Designing a minibinder against a PemK/MazF family toxin

The target is a type II toxin-antitoxin system PemK/MazF family toxin from Chloroflexota.

Target sequence: MVTRNPRLTRGDVWWAELDPPVGRRPVILVSRQSGYRQRDLMLVVPTTRTFRRGAGQIVLGAEEGLRETCFANSETIATLAQSRLLNRAGALSAEKIAALDEALRYALDLD

Starting binder sequence: SKLADHLQAIESVILKGIKEGEAKEIEKAVRKLLKGSDKKDVDAVIKAAIKILKLVDKKDGEVKASELKDLIKELKKAIRKALQ

The predicted pose of the binder on its target:
Amino acid sequence: MVTRNPRLTRGDVWWAELDPPVGRRPVILVSRQSGYRQRDLMLVVPTTRTFRRGAGQIVLGAEEGLRETCFANSETIATLAQSRLLNRAGALSAEKIAALDEALRYALDLD
Amino acid sequence: SKLADHLQAIESVILKGIKEGEAKEIEKAVRKLLKGSDKKDVDAVIKAAIKILKLVDKKDGEVKASELKDLIKELKKAIRKALQ
């Protein structure tokens, strides 16, 4: 049976409509994989156009299907309804996913 | 795809070093990751990474993507050359 939700994979990069004033931004999907079929609300890491020293940041660009360079900041992890996703841009490499996971563990004080 | 994965790994290490503000650690990491590459090419990667670090330092650790765009392209180009 095909669900209403598109196939979502952890580590995918999607354009999404975040609440004002943020608006449209690429986000990285970071929920556990099984959650996408079970729940509408997911965890994402939004991107920004500003590099900030400090929190672990991952650079995104053409490799992720984006025309402009942007940065994913693990400290700004957020919840988002799946209905807010617009279109898929691409996916992180395994190495970028591993780097993001390390940054998230640090941001959340997990061992 | 192996080349792309390698490029991304090196880029990630360099950006982590820039985040931490340690030029010496960036140089050490780049030399380790590119151990088999021509010295001139490795030096170019280090030089490109240090340019980014200096800009981030000049801007108190907060830089817009538009200001980093050309330097990031320079870094990626240097890494590709070192990996060829």

All structures and binding outcomes here are inferred by computation, not measured.

Does the Gln8Glu, Gly61Lys variant show enhanced affinity over the starting design? No, its predicted affinity is diminished. In the binder's first helix, Gln8 hydrogen-bonds to target Ser93 and rests against Lys96, while the binder's loop residue Gly61 makes a backbone hydrogen bond with target Arg53. The variant has no reliably modelled binding position. Either the new charges or the loss of glycine's flexibility could be responsible. The starting design remains the template, the best design so far and the basis for the next trial.

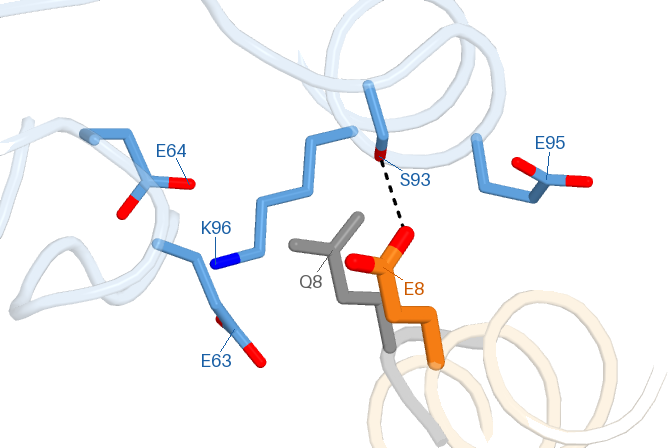
Gln8Glu near target Ser93, Glu95 and Lys96, with the old side chain gray, the new one orange and target residues blue. Dashes in these pictures mark polar contacts in a single prediction; a bond that most other predictions lack is treated as absent in the text.

If we swap in Gln8Asn and Glu11Met, does the binder hold onto the target any differently? Yes, it is predicted to hold on better. The shorter Asn8 lies against target Ile58 and Lys96 and hydrogen-bonds to the backbone of Val59. One helical turn along, Glu11 only grazes the target, whereas nonpolar Met11 settles against the similarly nonpolar Val59. The whole binder shifts: its Ala4, Asp5 and Ser12 gain contacts, while its Leu15 and Ile18 lose some. Both replacements enter the template, though their contributions cannot be separated.

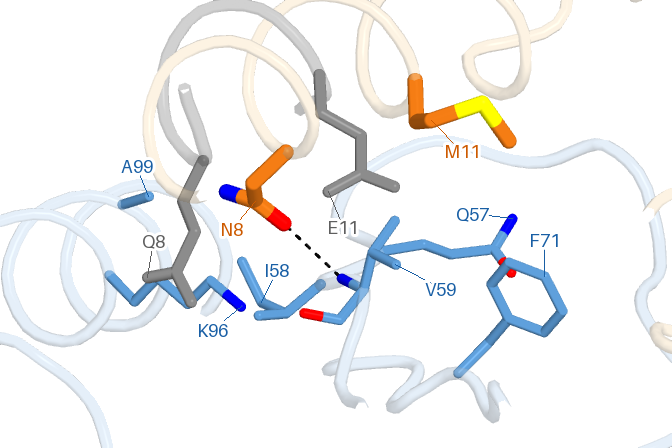
Gln8Asn and Glu11Met near target Ile58, Val59 and Lys96, with the old binder overlaid on the new position.

Which direction does affinity move with Leu53Phe and Val56Ile? Sharply downward, by prediction. In the template, both third-helix residues just brush target Arg53. The variant cannot be placed on the target with confidence. Larger side chains may crowd this helix, but such faint contacts do not explain the drop.

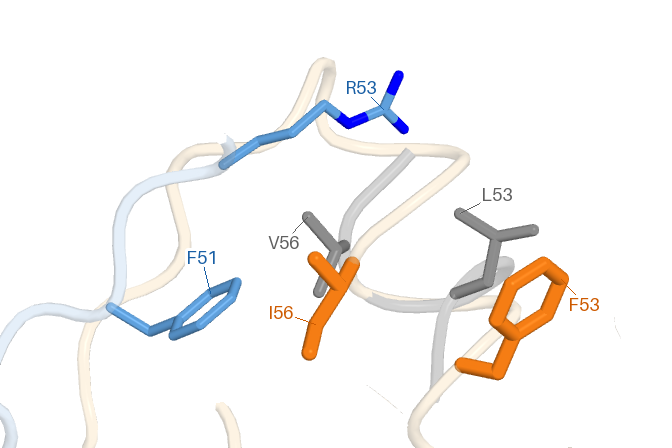
Leu53Phe and Val56Ile near target Phe51 and Arg53.

Do Met11Leu and Leu53Ala enhance affinity over the template? No, computed affinity is diminished. Met11 rests on target Val59 and Leu53 skims target Arg53, but the variant's contacts are uncertain. Branched leucine may fit less well than flexible methionine, or alanine may leave the third helix underpacked.

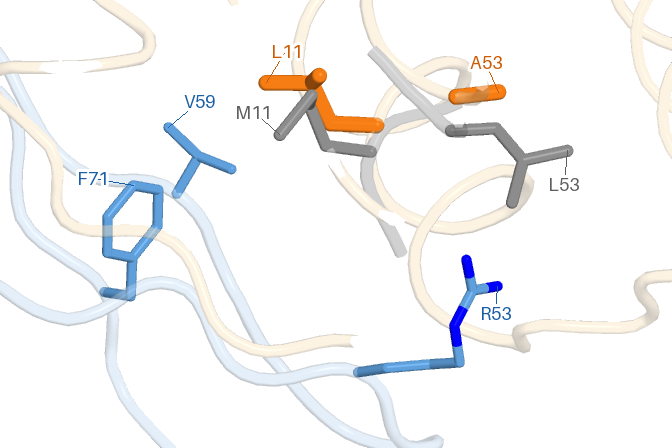
Met11Leu and Leu53Ala near target Arg53, Val59 and Phe71.

With Ile18Ala and Leu68Ala swapped in, does the binder's hold change? Yes, it is expected to hold on far better. Position 18, in the first helix, has no persistent target contact before or after. In the fourth helix, Leu68 only grazes target Phe71, whereas Ala68 sits against target Phe51. Binder Met11 also gains contact with target Phe71, suggesting that less bulk lets the nonpolar surfaces fit together. The gain comes although binder Ser12 loses its hydrogen bond to target Gln57, and binder Glu22 its salt bridge to target Arg53. Both alanines join the template.

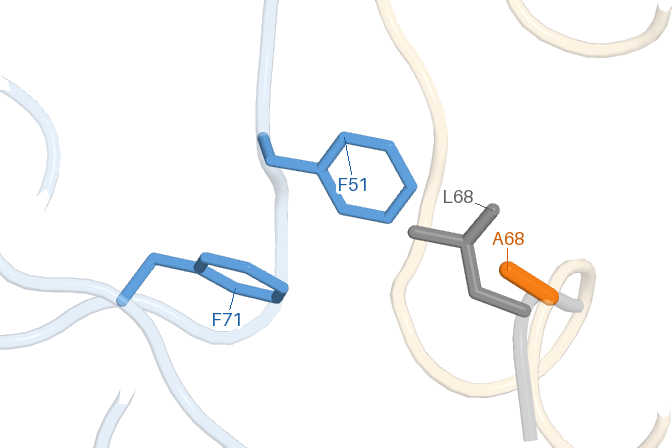
Leu68Ala beside target Phe51 and Phe71.

Which way does affinity go with Asn8Met and Glu62Ile? Steeply downward, in the prediction. Met8 still touches target Ile58 and Lys96, but lacks the amide that hydrogen-bonds to the Val59 backbone. On the binder's strand, Ile62 lies against target Arg52 as glutamate does, but offers no opposite charge. Keeping contact while giving up polar chemistry seems costly at one or both sites.

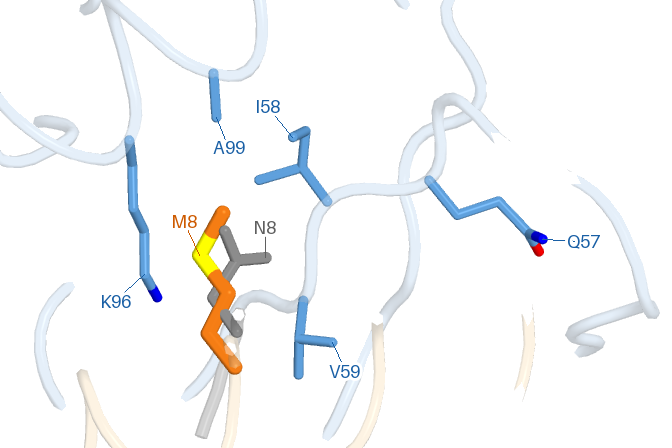
Asn8Met beside target Ile58, Val59 and Lys96.

Does the Asn8Arg, Ala68Leu variant show enhanced affinity over the template? No, predicted affinity is greatly diminished, and no dependable complex emerges. Arginine is probably too long to copy Asn8's bond to the target Val59 backbone, and leucine restores bulk where Ala68 meets target Phe51. Either could account for the loss.

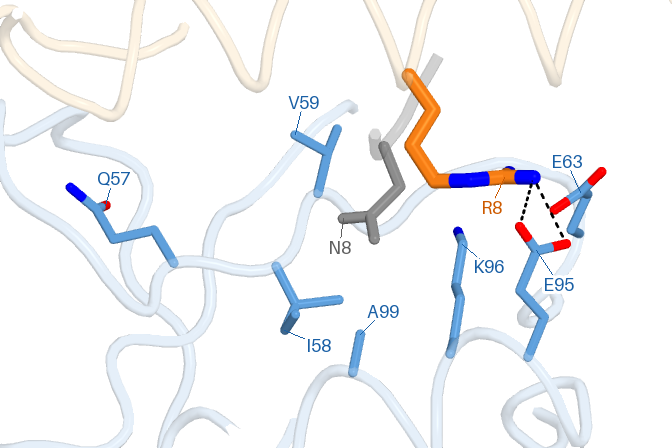
Asn8Arg near target Ile58, Val59, Glu63 and Lys96.

If we introduce Lys16Thr and Val63Tyr, does the binder hold on any differently? Yes, it is predicted to lose much of its hold. First-helix Lys16 hardly reaches target Gly54 and Ala55, while the strand's Val63 meets target Phe51 through both a backbone hydrogen bond and close packing. The variant's placement is unresolved. Tyrosine may be too large there, and threonine is generally less suited to a helix than lysine.

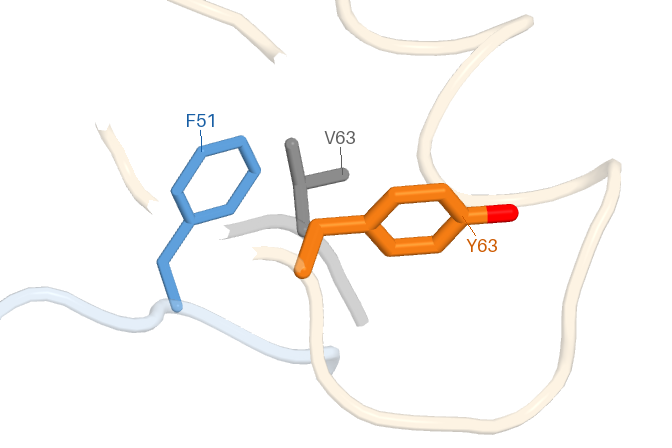
Val63Tyr beside target Phe51.

In which direction do Leu15Ile and Glu62Ala move affinity? Far downward, as computed. First-helix Leu15 nestles against target Phe51 and Gln57 and shares a backbone hydrogen bond with Gly54, while binder Glu62 lies along target Arg52. With no trustworthy structure for the variant, the reasons are tentative: isoleucine branches nearer the backbone and may fit poorly, and alanine lacks glutamate's reach and charge.

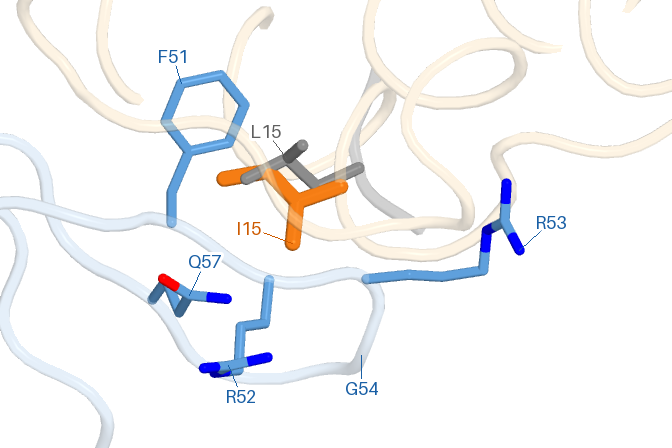
Leu15Ile near target Phe51, Gly54 and Gln57.

Is affinity enhanced by Leu7Pro and Gly61Ser? No, it is predicted to be greatly diminished, with no clear binding arrangement. Leu7 has only glancing contact with target Val59, but proline could distort the first helix right beside binder Asn8. Serine might also restrict the loop shape that lets Gly61 bond to the backbone of target Arg53.

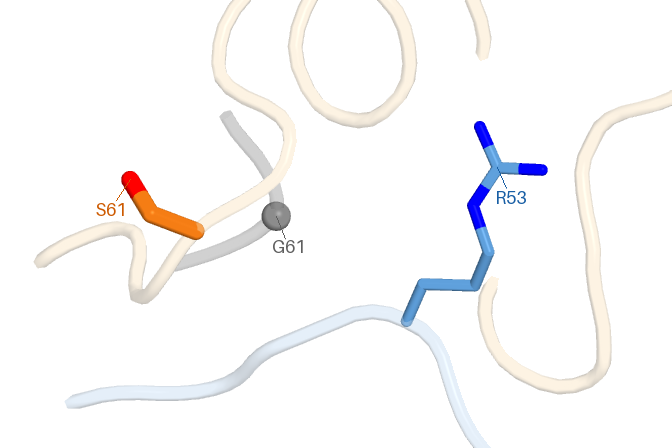
Gly61Ser beside target Arg53.

Does swapping in Gly61Asp and Val63Met alter the binder's hold? Yes, the modelled hold weakens. Asp61 loses glycine's backbone bond to target Arg53 and only skims Phe51 and Arg52. Met63 keeps valine's backbone bond and packing with target Phe51. Elsewhere, binder Val56 gains contact with target Arg53, but binder Met11 parts from target Phe51. The lost contacts plausibly outweigh the gain, though neither replacement is tested alone.

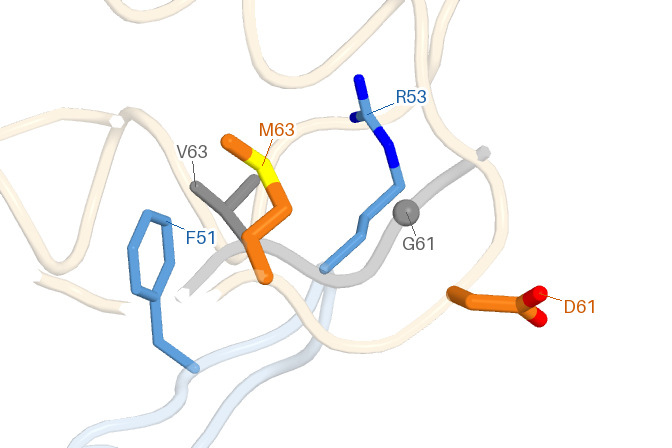
Gly61Asp and Val63Met near target Phe51 and Arg53.

Where does affinity move with Met11Glu and Ala18Ile? Strongly downward, according to the prediction. In the template, Met11 touches target Phe51, Val59 and Phe71, while Ala18 has no lasting target contact. The variant finds no convincing fit. Burying a charge in that hydrophobic patch is likely to be costly, although the restored bulk at position 18 may contribute.

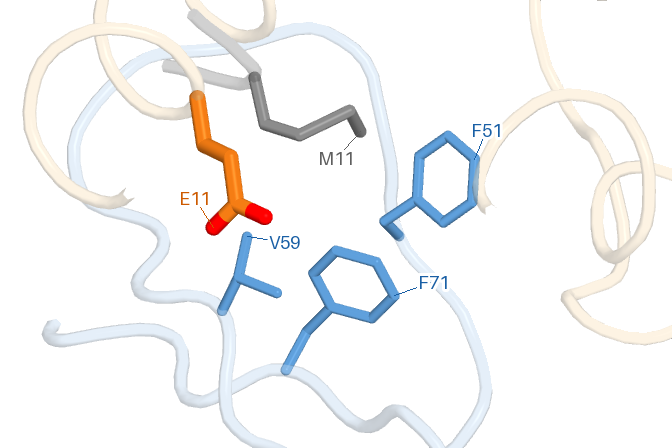
Met11Glu among target Phe51, Val59 and Phe71, with the variant overlaid on the template's position.

Does the Lys19Gln, Glu20Asp variant show enhanced affinity over the template? Yes, predicted affinity is enhanced. Neither original first-helix residue touches the target consistently. Gln19 now rests against target Arg53 and Gly54, while Asp20 still makes no regular contact. Removing a positive charge may ease the approach to the arginine, though an indirect effect of Asp20 remains possible. Both replacements pass into the template.

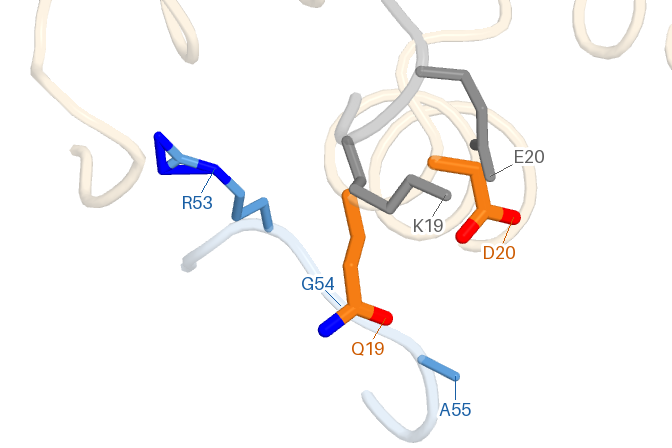
Lys19Gln and Glu20Asp near target Arg53, Gly54 and Ala55.

If we swap in Lys16Glu and Gln19Val, does the binder hold on differently? Yes, it is computed to hold on better. Glu16 makes fuller contact with target Ala55 than lysine does, and Val19 stays against target Arg53 while giving up Gly54. A negative charge may suit this arginine-bearing loop, and compact valine may fit against the arginine's hydrocarbon stem. Both are carried into the template.

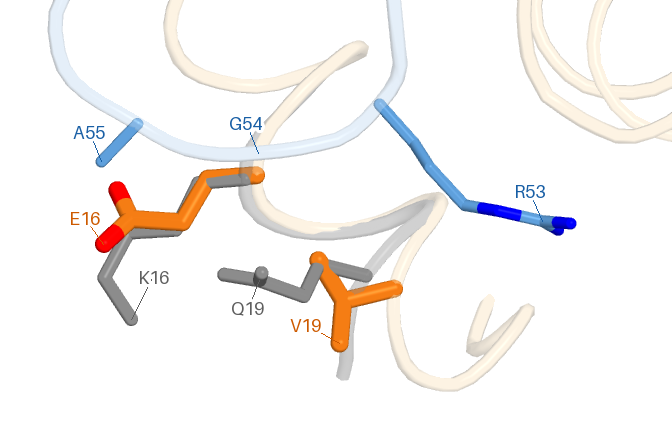
Lys16Glu and Gln19Val near target Arg53, Gly54 and Ala55.

Which direction does affinity take with Leu15Met and Val19Leu? Downward, by a large predicted margin. Met15 retains contact with target Phe51 and Gln57 and the backbone bond to Gly54, and binder Leu19 still meets target Arg53. The contacts do not explain the loss, although the longer side chains may fit less comfortably.

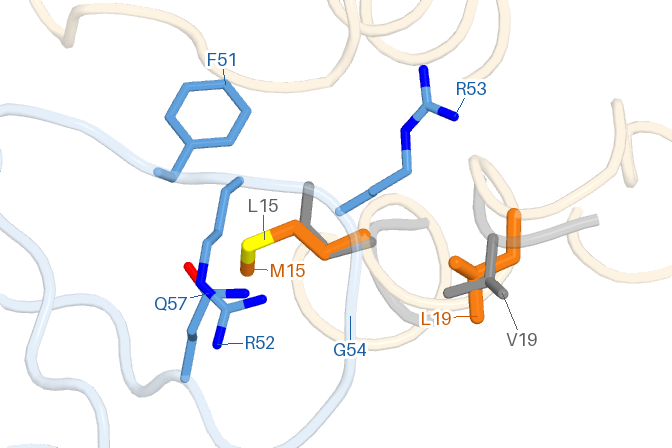
Leu15Met and Val19Leu near target Phe51, Arg53, Gly54 and Gln57.

Do Val19His and Glu62Lys enhance affinity over the template? No, expected affinity is much diminished. His19 loses valine's contact with target Arg53. In this template, Glu62 forms a salt bridge with target Arg52. Lys62 touches target Thr50 and Arg52 but brings like charges together. Repulsion and lost packing probably outweigh a new contact between binder Ala65 and target Arg49.

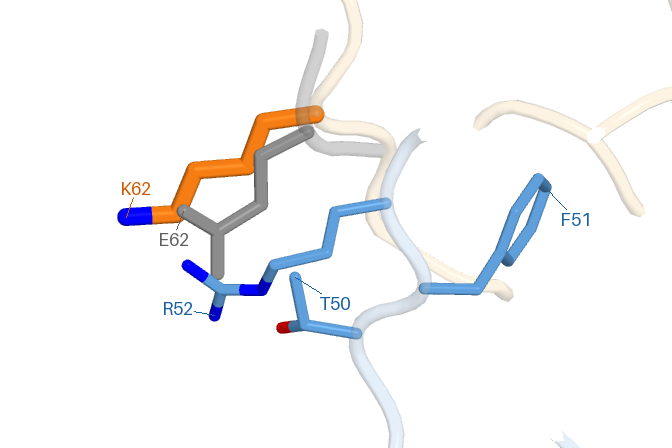
Glu62Lys beside target Thr50, Phe51 and Arg52.

The best design overall carries Gln8Asn, Glu11Met, Lys16Glu, Ile18Ala, Lys19Val, Glu20Asp and Leu68Ala. It is predicted to bind far better than the starting design, with a confidently modelled interface.

Final binder sequence: SKLADHLNAIMSVILEGAVDGEAKEIEKAVRKLLKGSDKKDVDAVIKAAIKILKLVDKKDGEVKASEAKDLIKELKKAIRKALQ

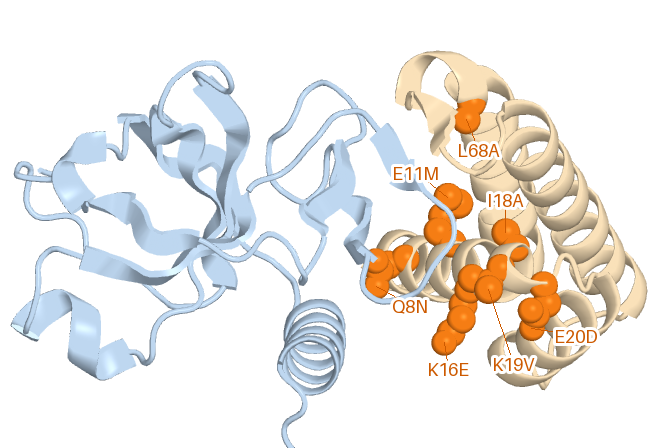
The final complex, with the target pale blue, the binder pale orange and side chains that differ from the start as orange spheres.

The predictions favor a closely fitted nonpolar surface around target Phe51. Binder Met11 spans that ring and target Val59 and Phe71, while binder Leu15, Val63 and a small Ala68 also meet Phe51. Polar contacts frame this patch. A short amide at binder position 8 bonds to the target Val59 backbone, and an acid at position 62 pairs with target Arg52. The backbones of binder Gly61, Val63 and Ala65 bond to those of target Arg53, Phe51 and Arg49, respectively. Beside the target loop from Arg53 to Ala55, the favored binder combination is acidic Glu16 with compact Ala18 and Val19.

Because replacements come in pairs, warnings about single positions are inferences. The predictions argue against charge at binder position 11, long side chains at 8, extra bulk at 63 or 68, replacing Gly61 or Glu62, and proline in the first helix. Even conservative replacements of Leu15 appear only in variants with much weaker predicted binding, which suggests that this target needs the matching shape as well as the matching chemistry.